A lone lysine sits on a loop in this binding site, among helix and loop residues that are largely hydrophobic. The target is a conserved domain protein from Bacillota, and the binder is an antibody Fv. Structures are computed, not measured, and every reported effect rests on a model's assessment of the predicted interface.

Target sequence: MENIIGISEAARLIGIAEQPLRCMLKSNKCTFGVAYKREGSTRHIYRIDKNALDRCLKGEQNLFKN

Starting Fv: VH: EVQLVESGGGLVQPGGSLKLSCAASGFYFNNFYVHWVRQASGKGLEWVGRIKTKFDNYATAYAASMRGRLTISRDDSKNTAFLQMNSLKSDDTAMYYCVITIIFAPAQWGQGTLVTVSS VL: DIVMTQSPLSLSVTPGEPASISCRSSQSLVDSDGHTYLEWYLQKPGQSPQPLIYLASYRQSGVPDRFSGSGSGTDFTLKIIRVEAEDAGTYYCMQYLQDPLTFGQGTRLEIK

HC and LC mark the binder's heavy and light chains, each numbered sequentially. Every candidate is built on and compared with the reference, the best design so far.

## Candidate 1: HC F55L

HC F55L is predicted to be harmful. In CDR-H2, the phenylalanine rests against target loop residues Q61 and N62. Leucine is also hydrophobic but lacks the flat ring; the complex cannot be modelled reliably, so the cause is unclear.

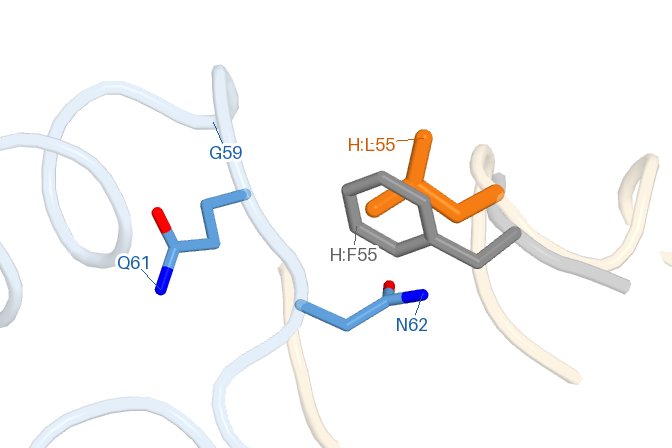
HC F55L beside target G59, Q61 and N62, with the old side chain gray, the new one orange and target residues blue. The close-ups each come from a single predicted structure, whose polar contacts are dashed; the discussion ignores those that don't recur across predictions.

## Candidate 2: HC F55Y

With HC F55Y, predicted binding is reduced. Tyrosine keeps the ring that meets target Q61 and N62 and adds only a hydroxyl, yet no dependable binding arrangement emerges to explain the loss.

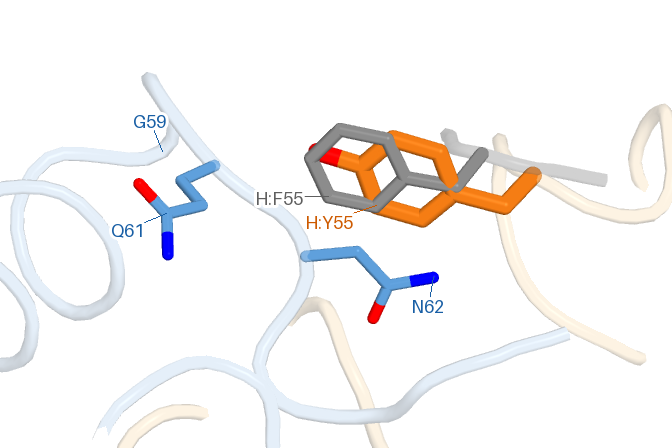
HC F55Y beside target G59, Q61 and N62.

## Candidate 3: HC Y28D and HC A105L

Together, HC Y28D and HC A105L are expected to hurt. HC Y28 in CDR-H1 makes a backbone-to-backbone hydrogen bond with target I14 and also bonds to the backbone of target C56, L57 and G59. HC A105 in CDR-H3 touches target P20. The new contacts are uncertain, and either the added charge or the added bulk could be responsible.

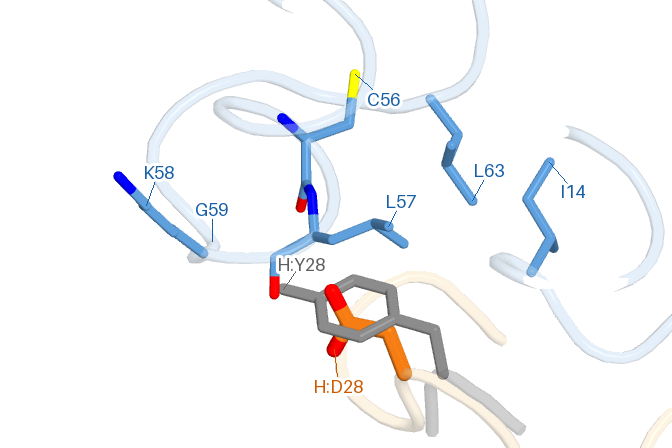
HC Y28D overlaid on the earlier design's pose, near target I14, C56, L57 and G59.

## Candidate 4: HC Y28R

HC Y28R is predicted to be helpful and becomes the reference. Arginine only grazes target L57, giving up the tyrosine's hydrogen bonds, so its own contacts do not explain the gain. Shifts nearby may: HC N31 bonds to the backbone of target L63 and HC F55 reaches target E60, although HC F27 leaves target G15.

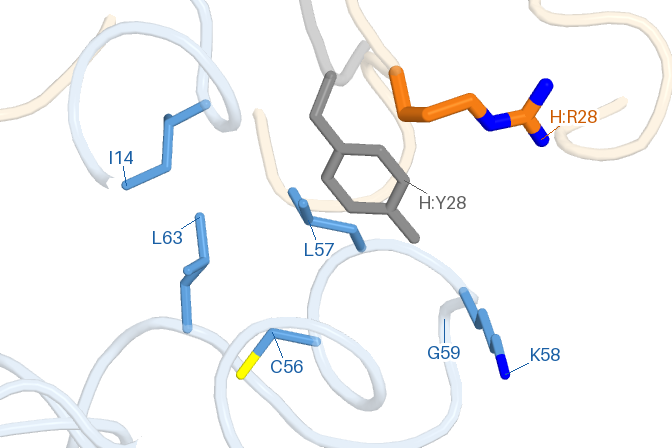
HC Y28R near target I14, C56, L57 and G59.

## Candidate 5: HC R28Y and LC H35F

HC R28Y with LC H35F leaves predicted binding essentially unchanged, and neither is kept. The restored tyrosine bonds to the backbone of target I14, C56 and G59, while LC F35 in CDR-L1 touches target S27 as well as C23. HC N31, however, trades its backbone bonds with target C56 and L63 for a bond to N62, so gains and losses may cancel.

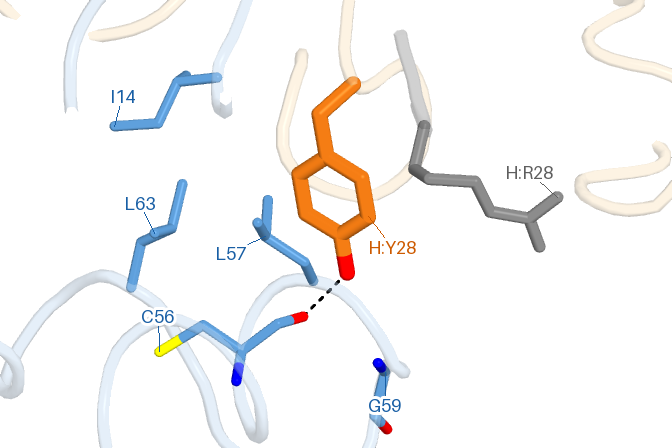
HC R28Y near target I14, C56, L57, G59 and L63.

## Candidate 6: HC R28Q and HC N30Y

The pair HC R28Q and HC N30Y is computed to be strongly unfavorable. Both original residues only skim the target, HC R28 at L57 and HC N30 along C56 to G59. No reliable complex shows why this is costly, but light contact evidently does not make both positions free to change.

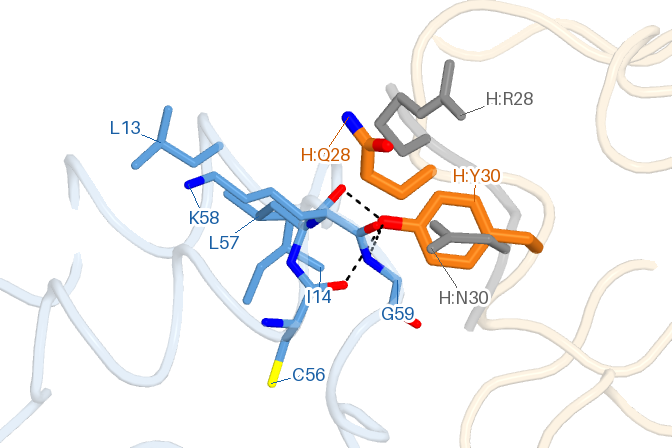
HC N30Y and HC R28Q near target I14 and C56 to G59.

## Candidate 7: HC I102V and LC Y54L

Predicted binding is sharply reduced by HC I102V with LC Y54L. In the reference, HC I102 in CDR-H3 lies against target I16, and framework residue LC Y54 against target P20. Both replacements are smaller and might loosen this hydrophobic packing, though their placement is uncertain.

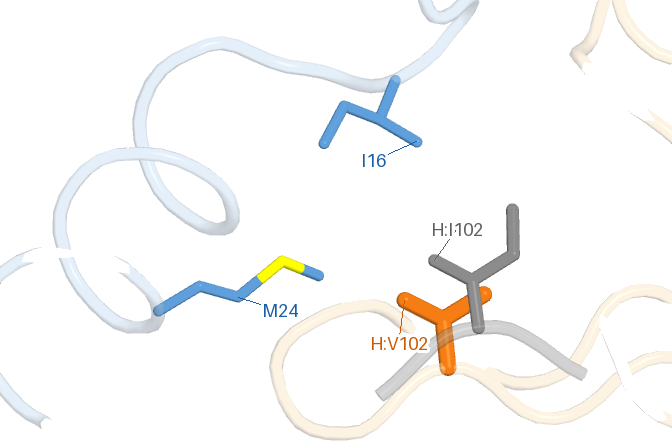
HC I102V beside target I16 and M24.

## Candidate 8: HC F55A

HC F55A is predicted to be harmless, but is not carried forward. Alanine keeps contact with target Q61 and N62 while losing G59 and E60. HC K54 loses its bond to the target G59 backbone, perhaps offset by a new backbone bond between HC R28 and target I14. In this background, the ring appears dispensable.

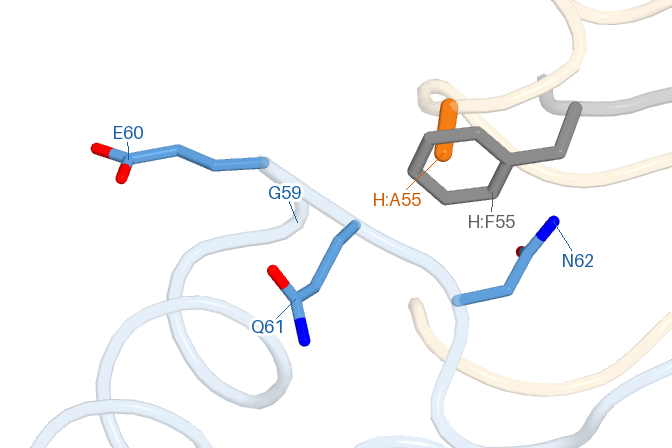
HC F55A along target G59 to N62.

## Candidate 9: LC D33Y and LC Y58F

Combining LC D33Y with LC Y58F is expected to hurt. The first mutation removes a CDR-L1 salt bridge to target K29; the second takes the hydroxyl from a CDR-L2 ring touching target Q19. The resulting structure is too uncertain to apportion the loss.

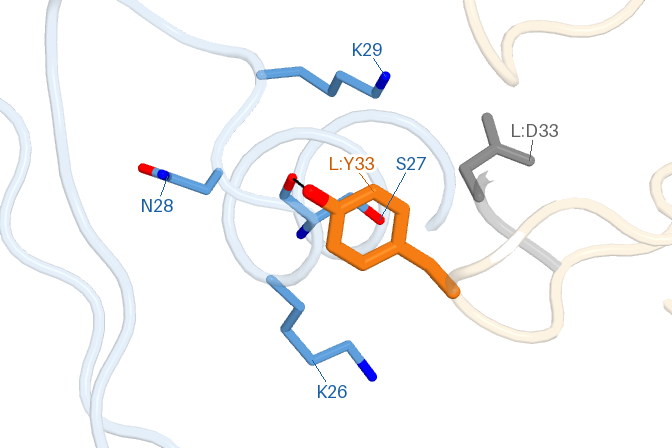
LC D33Y near target K26, S27, N28 and K29.

## Candidate 10: HC F55Y and HC I103V

HC F55Y plus HC I103V is predicted to be very harmful. HC F55 lines target G59 to N62, and HC I103 in CDR-H3 meets target M24, K29 and F64. The tyrosine is already unfavorable in the starting design, and shortening the isoleucine may add to that, but no trustworthy model confirms it.

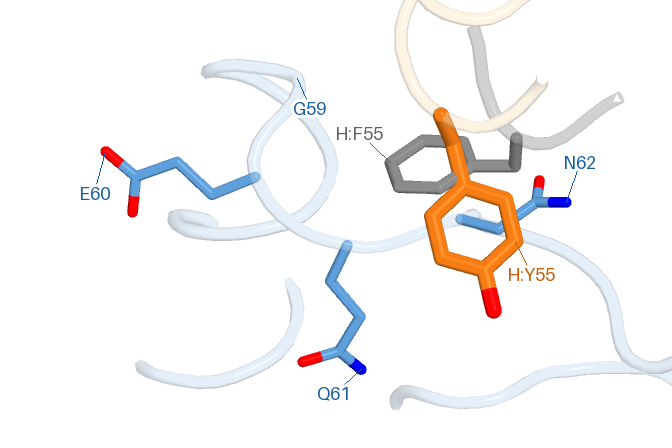
HC F55Y along target G59 to N62.

## Candidate 11: HC R28F and HC F55T

With HC R28F and HC F55T, predicted binding is greatly reduced. A ring replaces the charge near target L57, and a small, branched polar residue replaces the ring along target G59 to N62. New contacts are unresolved; since alanine is tolerated at HC 55, lost bulk alone is an unlikely explanation.

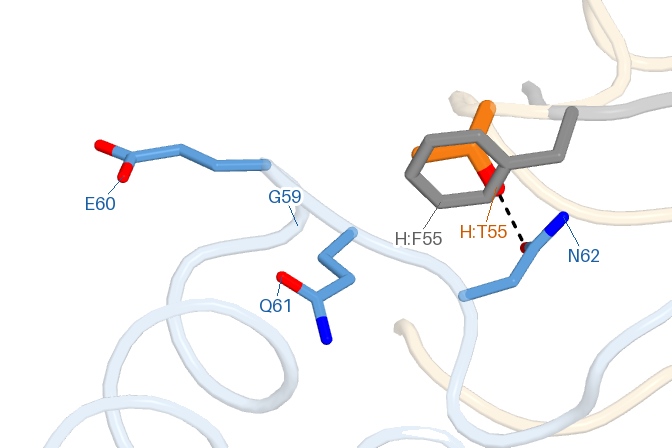
HC F55T along target G59 to N62.

## Candidate 12: HC F27P and LC Y58T

HC F27P and LC Y58T are computed to be highly unfavorable together. HC F27 brushes target I14 and G15, while LC Y58 leans on target Q19. Proline could distort CDR-H1 and threonine could fall short of the target helix, though the model is too doubtful to tell.

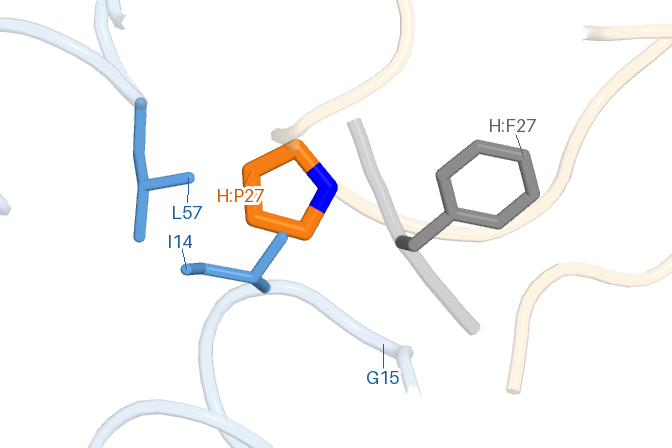
HC F27P overlaid on the earlier design's pose, near target I14, G15 and L57.

## Candidate 13: HC I103V and HC A105G

HC I103V with HC A105G is predicted to be harmful. Valine retains target M24 and F64 but loses K29, and glycine scarcely reaches target P20. HC N31 also loses its backbone bonds to the target, while HC R28 gains others. Thinner CDR-H3 packing is a plausible cause.

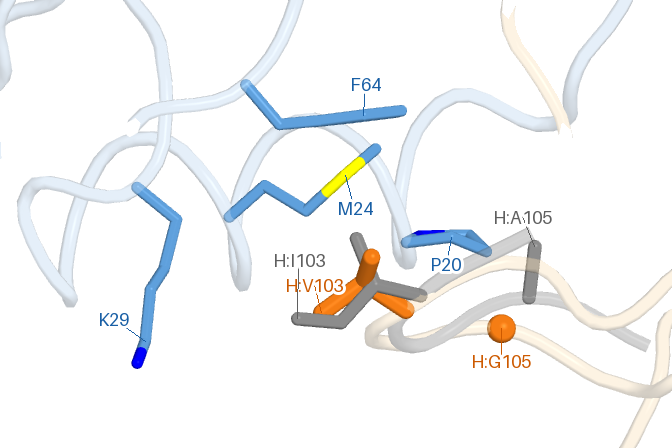
HC I103V and HC A105G near target P20, M24, K29 and F64.

## Candidate 14: HC I102G and HC F104L

Introducing HC I102G and HC F104L reduces predicted binding. Glycine removes the side chain touching target I16, and leucine replaces a ring spanning target C23, M24, S27 and K29. Lost hydrophobic surface may be responsible, although the Fv cannot be placed with confidence.

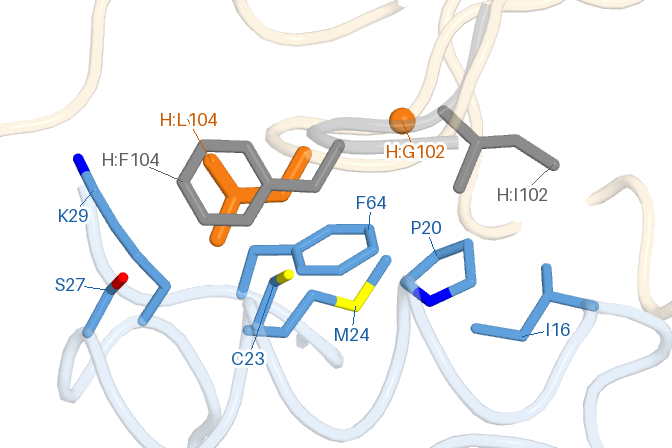
HC F104L and HC I102G near target I16, C23, M24, S27 and K29.

## Candidate 15: HC N31L and LC D33Y

HC N31L with LC D33Y is expected to help greatly, and both enter the reference. HC L31 exchanges hydrogen bonds to the backbone of target C56 and L63 for packing between I14 and L63, which suits a nonpolar side chain. LC Y33 gives up the salt bridge but lies against target K29 and S27, bonding to the S27 backbone. HC R28 also gains a backbone bond with target I14. Neither mutation can be credited alone.

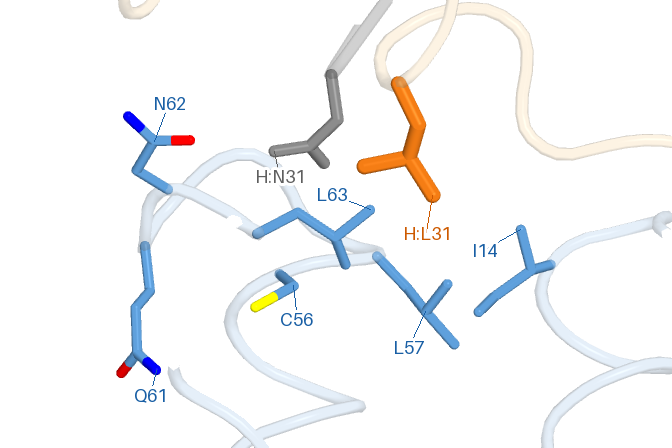
HC N31L near target I14, C56 and L63.

## Candidate 16: HC I103E and LC Y33D

Predicted binding is improved by HC I103E with LC Y33D, and both are kept. HC E103 leaves target M24, retains F64 and forms a salt bridge with K29. LC D33 drops the tyrosine's contacts with target S27 and recovers its own bridge to K29, joined by LC D31. This acidic cluster around the lysine probably explains the joint gain.

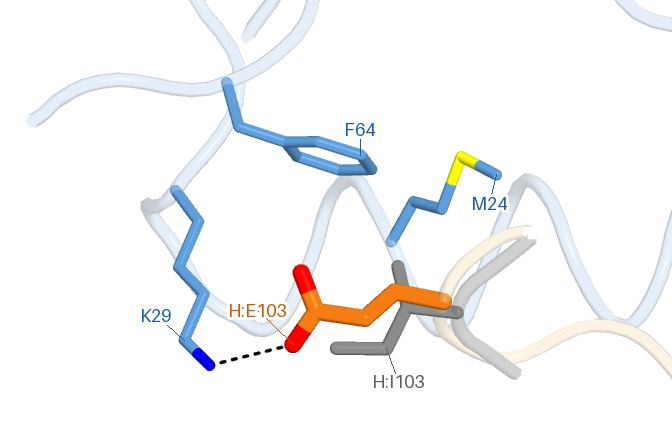
HC I103E near target M24, K29 and F64.

## Design and target preferences

Candidate 16 is the best design overall, with a confidently modelled interface and predicted binding far above the start. It carries HC Y28R, HC N31L and HC I103E with the original LC.

Final Fv: VH: EVQLVESGGGLVQPGGSLKLSCAASGFRFNLFYVHWVRQASGKGLEWVGRIKTKFDNYATAYAASMRGRLTISRDDSKNTAFLQMNSLKSDDTAMYYCVITIEFAPAQWGQGTLVTVSS VL: DIVMTQSPLSLSVTPGEPASISCRSSQSLVDSDGHTYLEWYLQKPGQSPQPLIYLASYRQSGVPDRFSGSGSGTDFTLKIIRVEAEDAGTYYCMQYLQDPLTFGQGTRLEIK

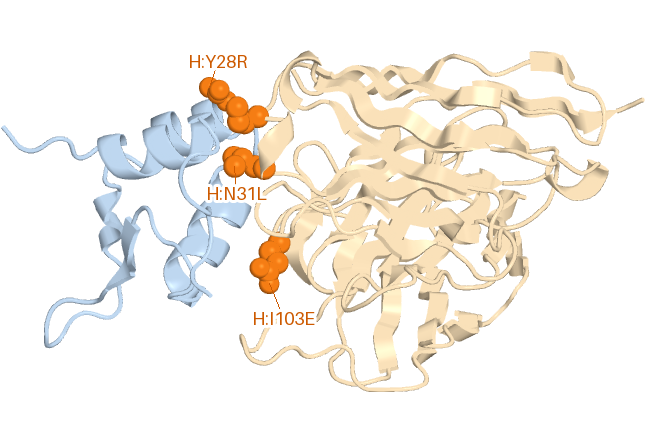
The final complex, with the target pale blue, the binder pale orange and side chains that differ from the start as orange spheres.

The predictions favor acidic residues at HC 103, LC 31 and LC 33 around target K29, together with leucine at HC 31 against target I14 and L63. At HC 28 they favor arginine, with its backbone bonded to target I14. Hydrophobic packing supports these contacts: HC I102 meets target M24 and L63, HC F104 covers target C23, M24 and F64, HC A105 and LC Y54 meet target P20, and LC Y58 meets target Q19.

They argue against shrinking those packing residues, although that evidence comes entirely from paired mutations. At HC 55, along target G59 to N62, they favor keeping phenylalanine, tolerate alanine, and disfavor leucine and tyrosine.